Engineer: The target is a DUF982 domain-containing protein from the Sinorhizobium/Ensifer group: MHCFWWEKSVELELGETGGYRAVKSTREAVECLLLRWPQRDGHALAAAKRTCLQALDGKIKTEKARRAFIKAAEEAHISIRSQ

The starting design is a 69-residue minibinder: NNNKTPAEQLNERENRAVDTALMTVLETDLAVESALEAGDYKLLGRLAPIGKRLKEAAKKHLRELFDMQ

The two are predicted to dock like this:
Amino acid sequence: MHCFWWEKSVELELGETGGYRAVKSTREAVECLLLRWPQRDGHALAAAKRTCLQALDGKIKTEKARRAFIKAAEEAHISIRSQ
Amino acid sequence: NNNKTPAEQLNERENRAVDTALMTVLETDLAVESALEAGDYKLLGRLAPIGKRLKEAAKKHLRELFDMQ
């Protein structure tokens, strides 16, 4: 459907168990940011949401959403394994 | 950049609007995707136009709030 696949996934540790989840698209990133994020506020968090929305609206490339998602994860102190 | 308190208040309003728009898009896409996965093409045919209208309305609202081009 409207997943907006990324060329390179972002693997990050979400949830209480410490397992890594591979995020492969802007839509999956939105799920994480809205439903699974450990913090409610943050400048990078807000920026990632806006960037993902613009990418879903087709105004910017999904790679920009991917980069903003990574910055939001860093702001939240989420462990990332990059590929 | 710490410009003004009114600017921060506007930004927070815009952030809440973005959350609402993203949630609408997410829920709509999940409903359509679920119907497709189930092979329920009657439901898919009903949901897809509704979802498109909801997503366009959410995006239009954000353009007005953010003064986007």

Where do they meet?

Analyst: On a mostly helical face of the target, where hydrophobic V30, L34, L35, L53 and L56 lie among charged R27, E31, K49, R50 and D57. The binder's first helix supplies most of the contacts, and its second reaches target R50, L53 and D57. Structures and binding effects alike are computed here, not measured.

Engineer: Binder L22, in the first helix, rests against target V30, L34, K49 and L53. Any binding benefit from L22->E?

Analyst: None. It's a severe predicted liability, and the variant has no reliable placement on the target. The likely reason is the cost of burying a carboxylate among hydrophobic side chains.

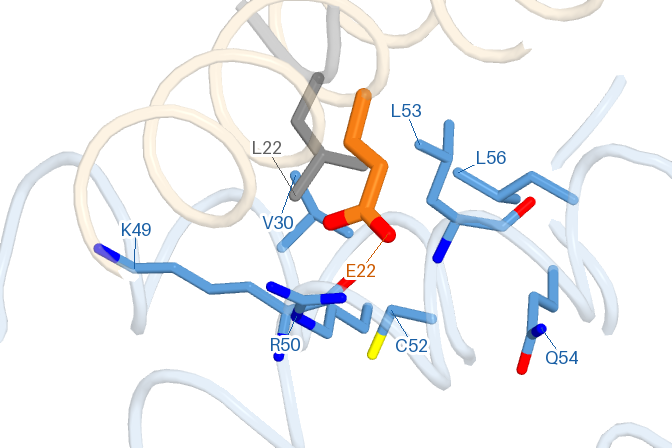
L22->E laid onto the template's pose, with the old side chain gray, the new one orange and target residues, including V30, K49 and L53, blue. Only one of the repeated predictions is pictured each time, with dashes for its possible hydrogen bonds; the text follows the consensus of the predictions, so the two can differ.

Engineer: In the second helix, binder R63 forms a salt bridge with target D57 but lies near the target's positive K59. What's the verdict on R63->N?

Analyst: Neutral. Predicted binding is about the same. Asparagine only grazes those residues, so losing the attraction may be offset by losing the repulsion. The starting design remains our template, the best so far.

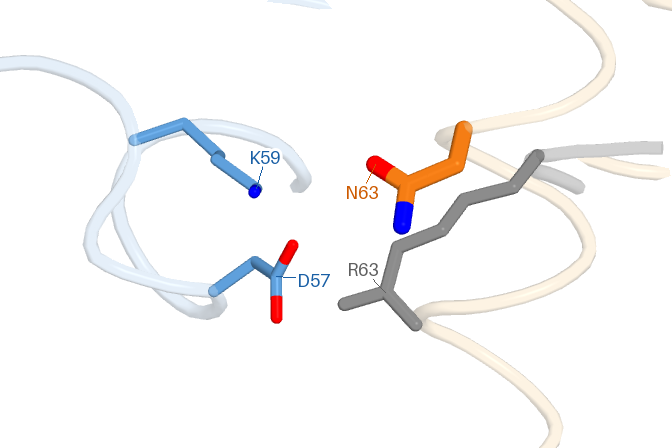
R63->N beside target D57 and K59.

Engineer: Binder N11 hydrogen-bonds to target R50, and binder D29 leans on target R27. Is the version with N11->S and D29->P a better binder than the template?

Analyst: No, it's predicted to be poorer. S11 has no lasting contact, P29 hardly reaches R27, and the binder shifts. Its L26 gains a backbone hydrogen bond to R27, but its second helix loses contacts with target D57. Proline may distort the first helix, though either edit could contribute.

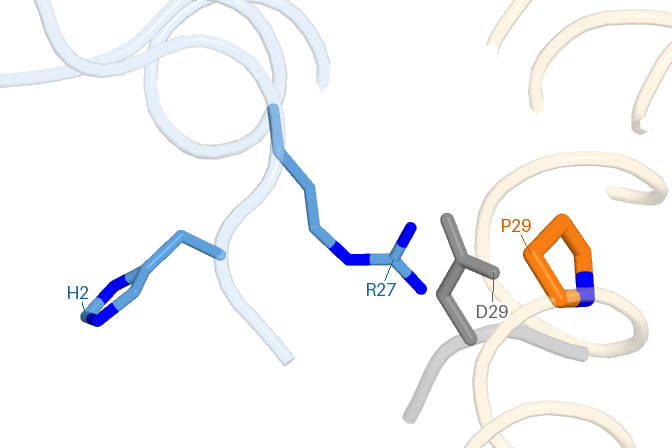
D29->P with target H2 and R27.

Engineer: Binder V25 just brushes target L56. What does V25->M do to affinity?

Analyst: Leaves it about where it is, by prediction. Methionine reaches L56 properly, while binder A21 loses contact with target L53, so the two changes may cancel. The edit isn't kept.

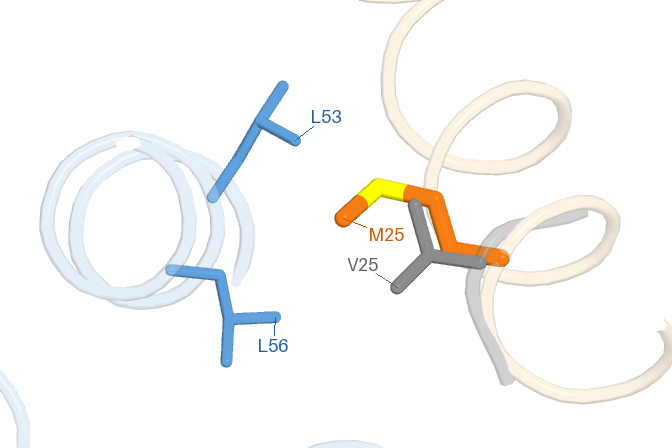
V25->M near target L53 and L56.

Engineer: Binder L26 sits against target E31 and L35, and binder L62 against target L53. Do L26->F and L62->R undermine what the template does well?

Analyst: Yes, predicted binding falls sharply, with no dependable bound arrangement. The ring may crowd its neighbours, or arginine may put charge on a hydrophobic surface. The pair doesn't separate those possibilities.

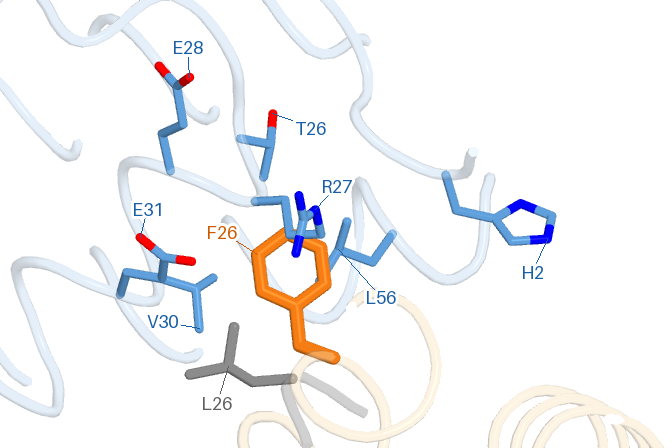
L26->F laid onto the template's pose, near target R27, V30 and E31.

Engineer: Binder V32 touches M1, in a loop at the target's start. Any binding benefit from V32->M?

Analyst: No benefit and no harm are predicted. Methionine makes no persistent contact, which suggests that this peripheral interaction contributes little.

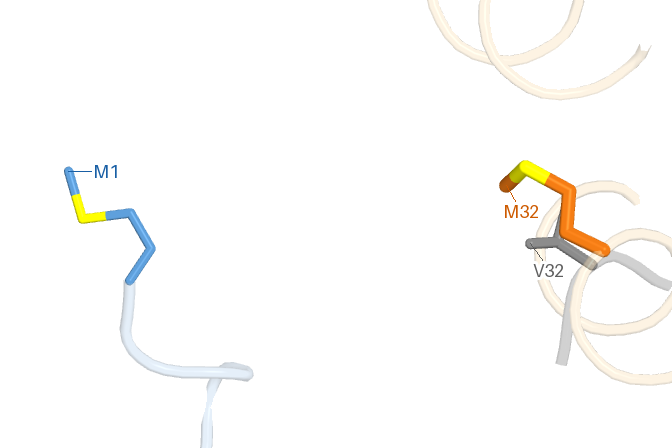
V32->M with target M1.

Engineer: Back to binder N11, hydrogen-bonded to target R50, and binder L62, against target L53. What's the verdict on N11->I with L62->P?

Analyst: Neutral, with computed binding essentially unchanged. Neither new residue holds on to the target. The binder shifts, its L26 trading target L35 for V30 and its E33 losing a salt bridge to target R27. The contacts don't explain why all this, including a proline in a helix, is tolerated.

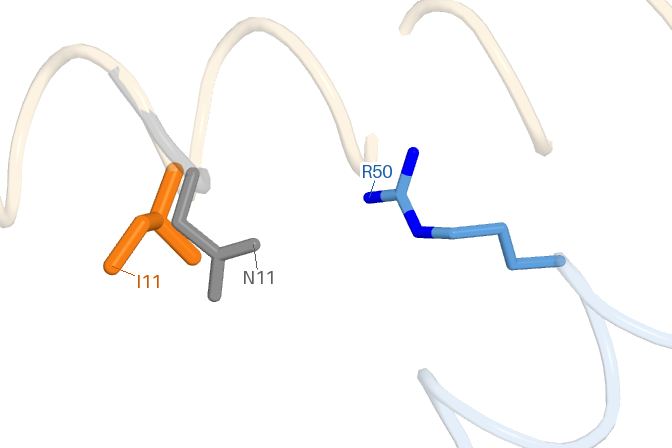
N11->I beside target R50.

Engineer: Binder F66, late in the second helix, lies against target R50. Is the F66->M version a better binder?

Analyst: No, they're predicted to be on par. Methionine only skims R50, so the ring's contact seems dispensable. The template is still the starting design.

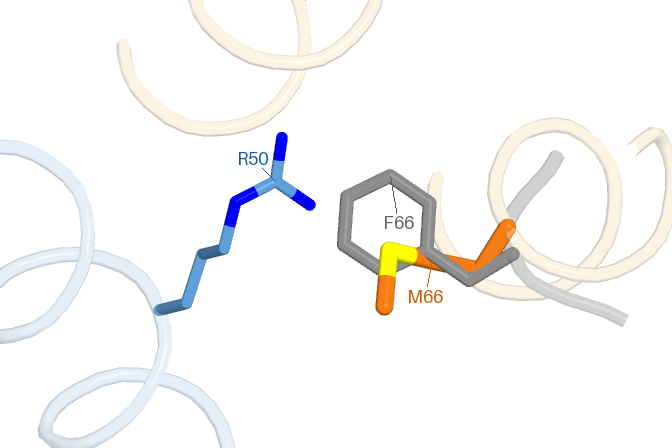
F66->M beside target R50.

Engineer: Binder E14 makes a salt bridge with target R50, and the binder's K59 rests on target D57. What do E14->T and K59->F do to affinity?

Analyst: They raise predicted affinity, and this variant becomes the template. T14 scarcely meets R50, but F59 covers target L53, L56 and D57. Binder E33, R63 and F66 also gain packing against target M1, D57 and L53, respectively. A ring shielding two leucines from water is a plausible source of the gain, although neither edit appears alone.

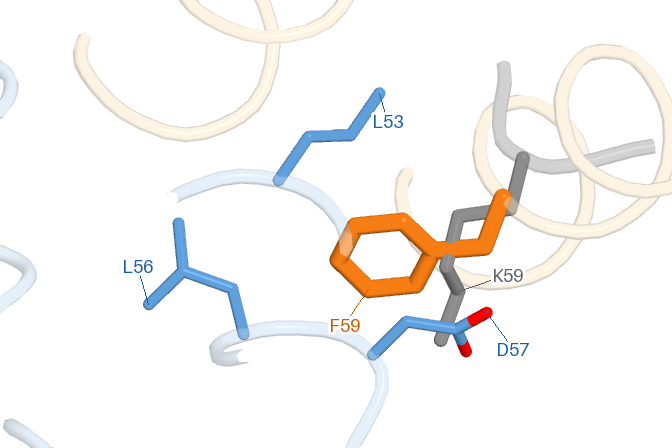
Binder K59->F with target L53, L56 and D57.

Engineer: Binder F59 now has those contacts, while binder L22 still meets target V30, L34, K49 and L53. Do L22->V and F59->I undermine the template?

Analyst: Yes, badly, in the prediction, and no convincing complex emerges. Both replacements are hydrophobic, but they are smaller and branch next to the backbone, so they may lack the reach and shape to fill these sites.

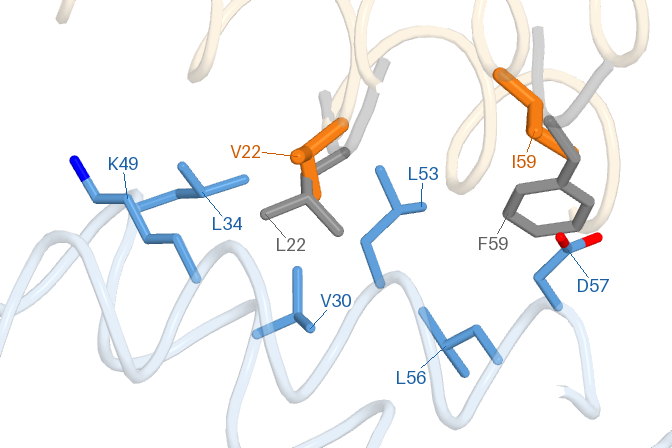
L22->V and F59->I with target V30, L34, K49, L53, L56 and D57.

Engineer: Binder V18 nestles against target K49, R50 and L53. Binder E33 touches target M1 and pairs with target R27. Any benefit from V18->E with E33->R?

Analyst: None. They're a major predicted liability. E18 forms a salt bridge with R50 and still touches L53, but R33 finds no stable partner, and binder N11 loses its hydrogen bond to R50. The new bridge probably can't repay partly burying one charge and reversing another near R27.

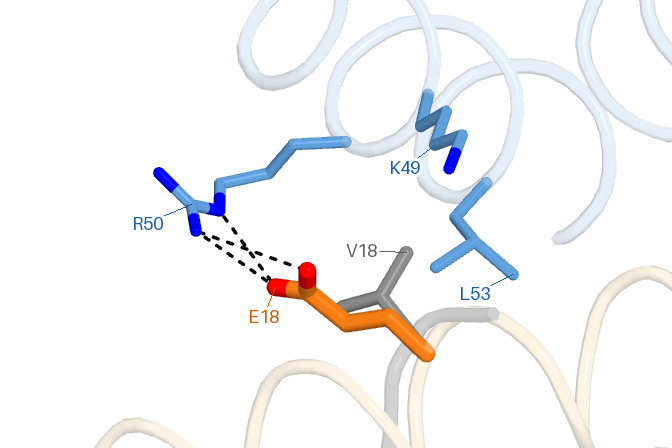
V18->E among target K49, R50 and L53.

Engineer: Binder N15 also hydrogen-bonds to target R50. What's the verdict on N15->I?

Analyst: Unfavourable, with far weaker predicted binding and no trustworthy pose. Isoleucine's side chain can't accept a hydrogen bond from arginine. As this is a single edit, it suggests that the polar contact helps anchor the first helix.

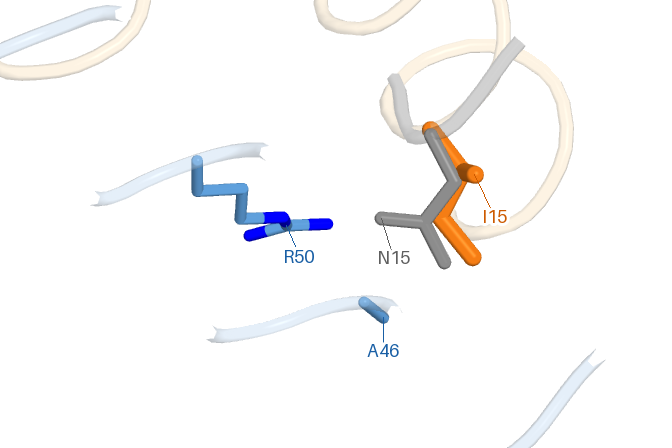
N15->I laid onto the template's pose, near target A46 and R50.

Engineer: Binder D19 lies along target K49 and forms a salt bridge with it. Is the D19->P version a better binder?

Analyst: No, it's predicted to be far poorer, and its position on the target is uncertain. Proline removes both the charge and a backbone hydrogen-bond donor in mid-helix. Either loss could matter.

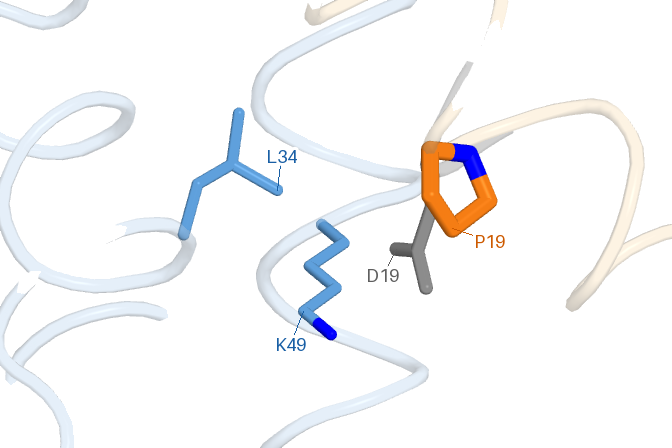
D19->P laid onto the template's pose, near target L34 and K49.

Engineer: Alongside that bridge from binder D19 to target K49, the template's D29 pairs with target R27 and touches target M1. What do D19->S and D29->I do to affinity?

Analyst: They greatly reduce modelled affinity. S19 hydrogen-bonds to K49 and I29 rests against R27, but both salt bridges go. Binder N11, V18 and L26 also lose contacts with target R50, L53 and L35, respectively. Neutral residues seem poor substitutes for acids facing this positive surface.

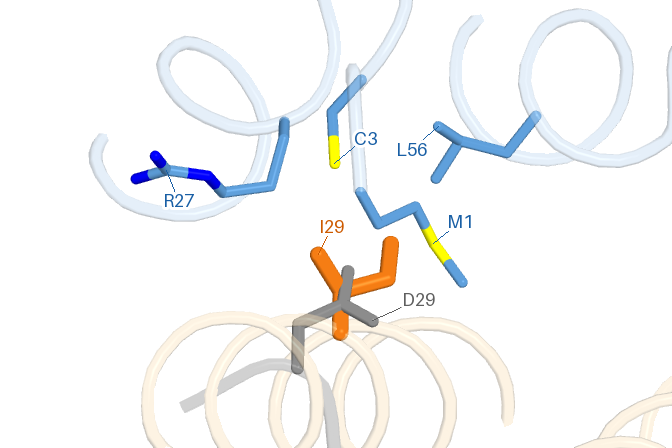
D29->I with target M1, C3, R27 and L56.

Engineer: Binder L44, in the second helix, has no regular target contact, and binder F66 now lies on target L53. Do L44->A and F66->M undermine the template?

Analyst: No, they build on it. Predicted binding improves, and both edits carry forward. A44 stays off the interface, M66 merely grazes target Q54, and binder R63 loses its packing against target D57, so the contacts don't explain the gain. F66->M alone is neutral on the starting design, which hints at a role for A44 or the changed surroundings.

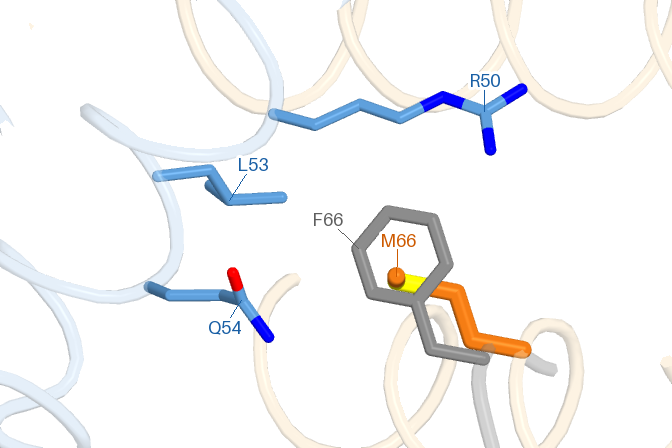
F66->M with target R50, L53 and Q54.

Engineer: Here binder D19 touches target L34 and pairs with target K49, while binder L22 sits among target V30, L34, K49 and L53. Any benefit from D19->S with L22->W?

Analyst: None. Expected binding is far weaker, with no well-defined complex. Tryptophan may be too bulky for the leucine's site, and serine gives up the charge, so either could be responsible.

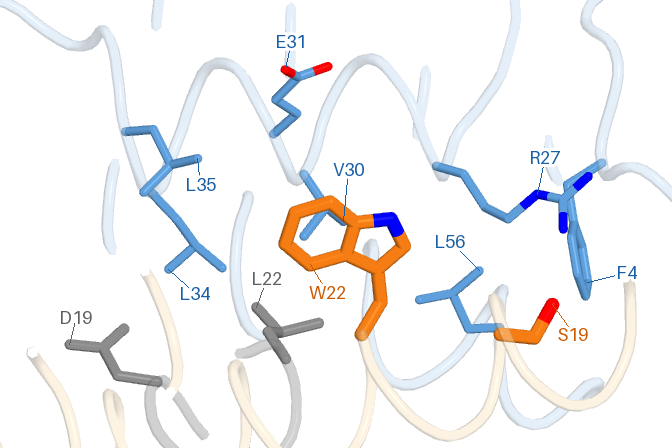
L22->W and D19->S with target residues including V30, E31, L34 and L35.

Engineer: Binder L62 still presses on target L53. What's the verdict on L62->A?

Analyst: Favourable: predicted binding improves greatly, and this becomes the template. Alanine hardly touches L53. Binder V25 gains contact with target R27, while binder E33 loses its bridge to it. Those contacts don't account for so large a gain. Perhaps, with binder F59 already covering L53, a small, helix-friendly residue lets the helices settle better, as long, charged arginine or helix-straining proline might not.

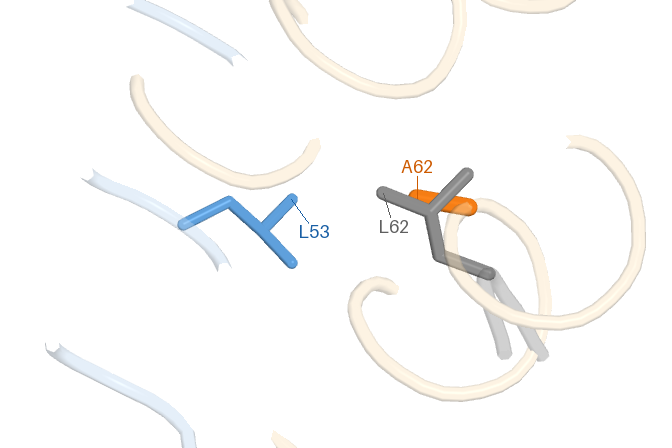
L62->A beside target L53.

Engineer: Binder A21 lightly touches target L53, and binder R63 both lies against target D57 and pairs with its charge. Is the version with A21->L and R63->E a better binder?

Analyst: No, it's predicted to be much poorer. L21 finds no consistent contact and E63 only brushes target R50. The binder shifts, and its N11 and T14 lose their hold on R50. Since asparagine at 63 is tolerated on the starting design, repulsion from D57 or added bulk at 21 seems likelier than the lost bridge alone.

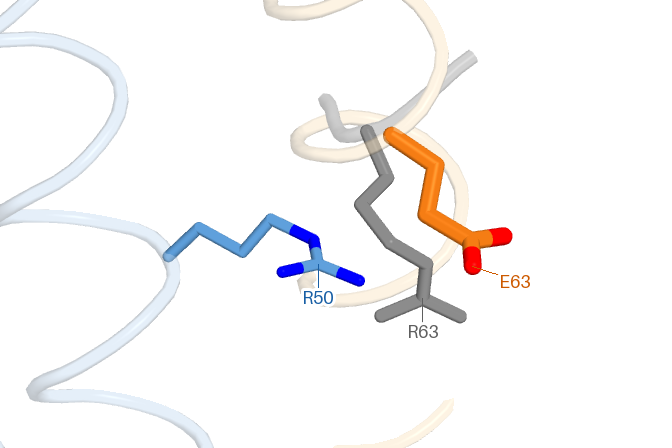
R63->E near target R50, with the template laid onto the variant's pose.

Engineer: Binder D19 still pairs with target K49, and binder F59 spans target L53, L56 and D57. What do D19->G and F59->L do to affinity?

Analyst: They reduce it steeply, by prediction. G19 loses K49 and just skims target L34, while L59 keeps L53 and D57 but misses L56. A lost salt bridge, a more flexible helix and less hydrophobic coverage could all contribute.

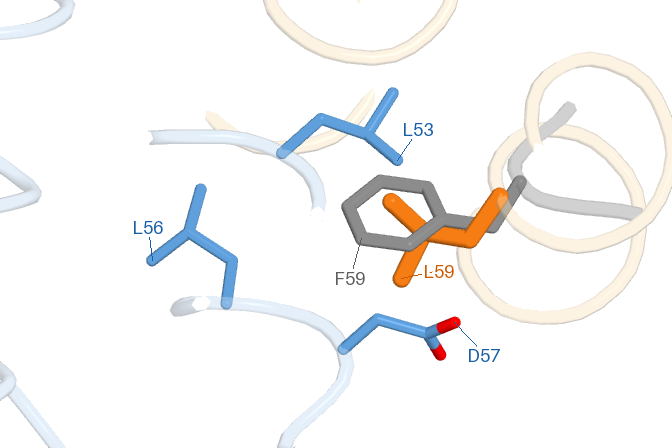
F59->L with target L53, L56 and D57.

Engineer: Which design comes out best overall?

Analyst: The one carrying E14->T, L44->A, K59->F, L62->A and F66->M. It has a confidently modelled interface and is predicted to bind far better than the start. Its sequence is: NNNKTPAEQLNERTNRAVDTALMTVLETDLAVESALEAGDYKLAGRLAPIGKRLKEAAFKHARELMDMQ

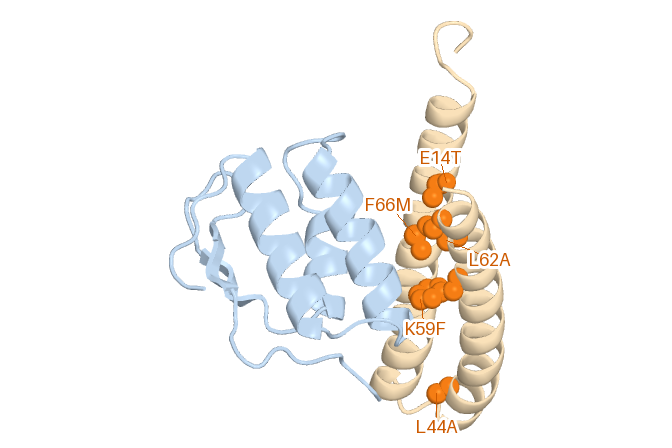
The whole final complex, with the target pale blue, the binder pale orange and side chains that differ from the start as orange spheres.

Engineer: So what does this target want from a binder?

Analyst: The predictions favour a closely fitted hydrophobic centre. Binder V18, L22, M23 and L26 cover the patch formed by target V30, L34, L35 and L53, and an aromatic ring at binder 59 extends that cover to target L56. Around it, they favour polar partners for the target's positive residues: a hydrogen-bonding N15 for R50, an acidic D19 for K49, and probably an acidic D29 for R27.

With binder F59 present, alanine is preferred to leucine at 62. Binder T14, A44 and M66 belong to improved pairs, but their separate contributions are unresolved, as is that of F59 itself.

The predictions argue most directly against a charge at binder 22, a hydrophobic replacement for N15 and proline at 19. Paired edits also caution against resizing L22, shrinking F59, putting charge at 18 or 62, and reversing the charges at 33 or 63.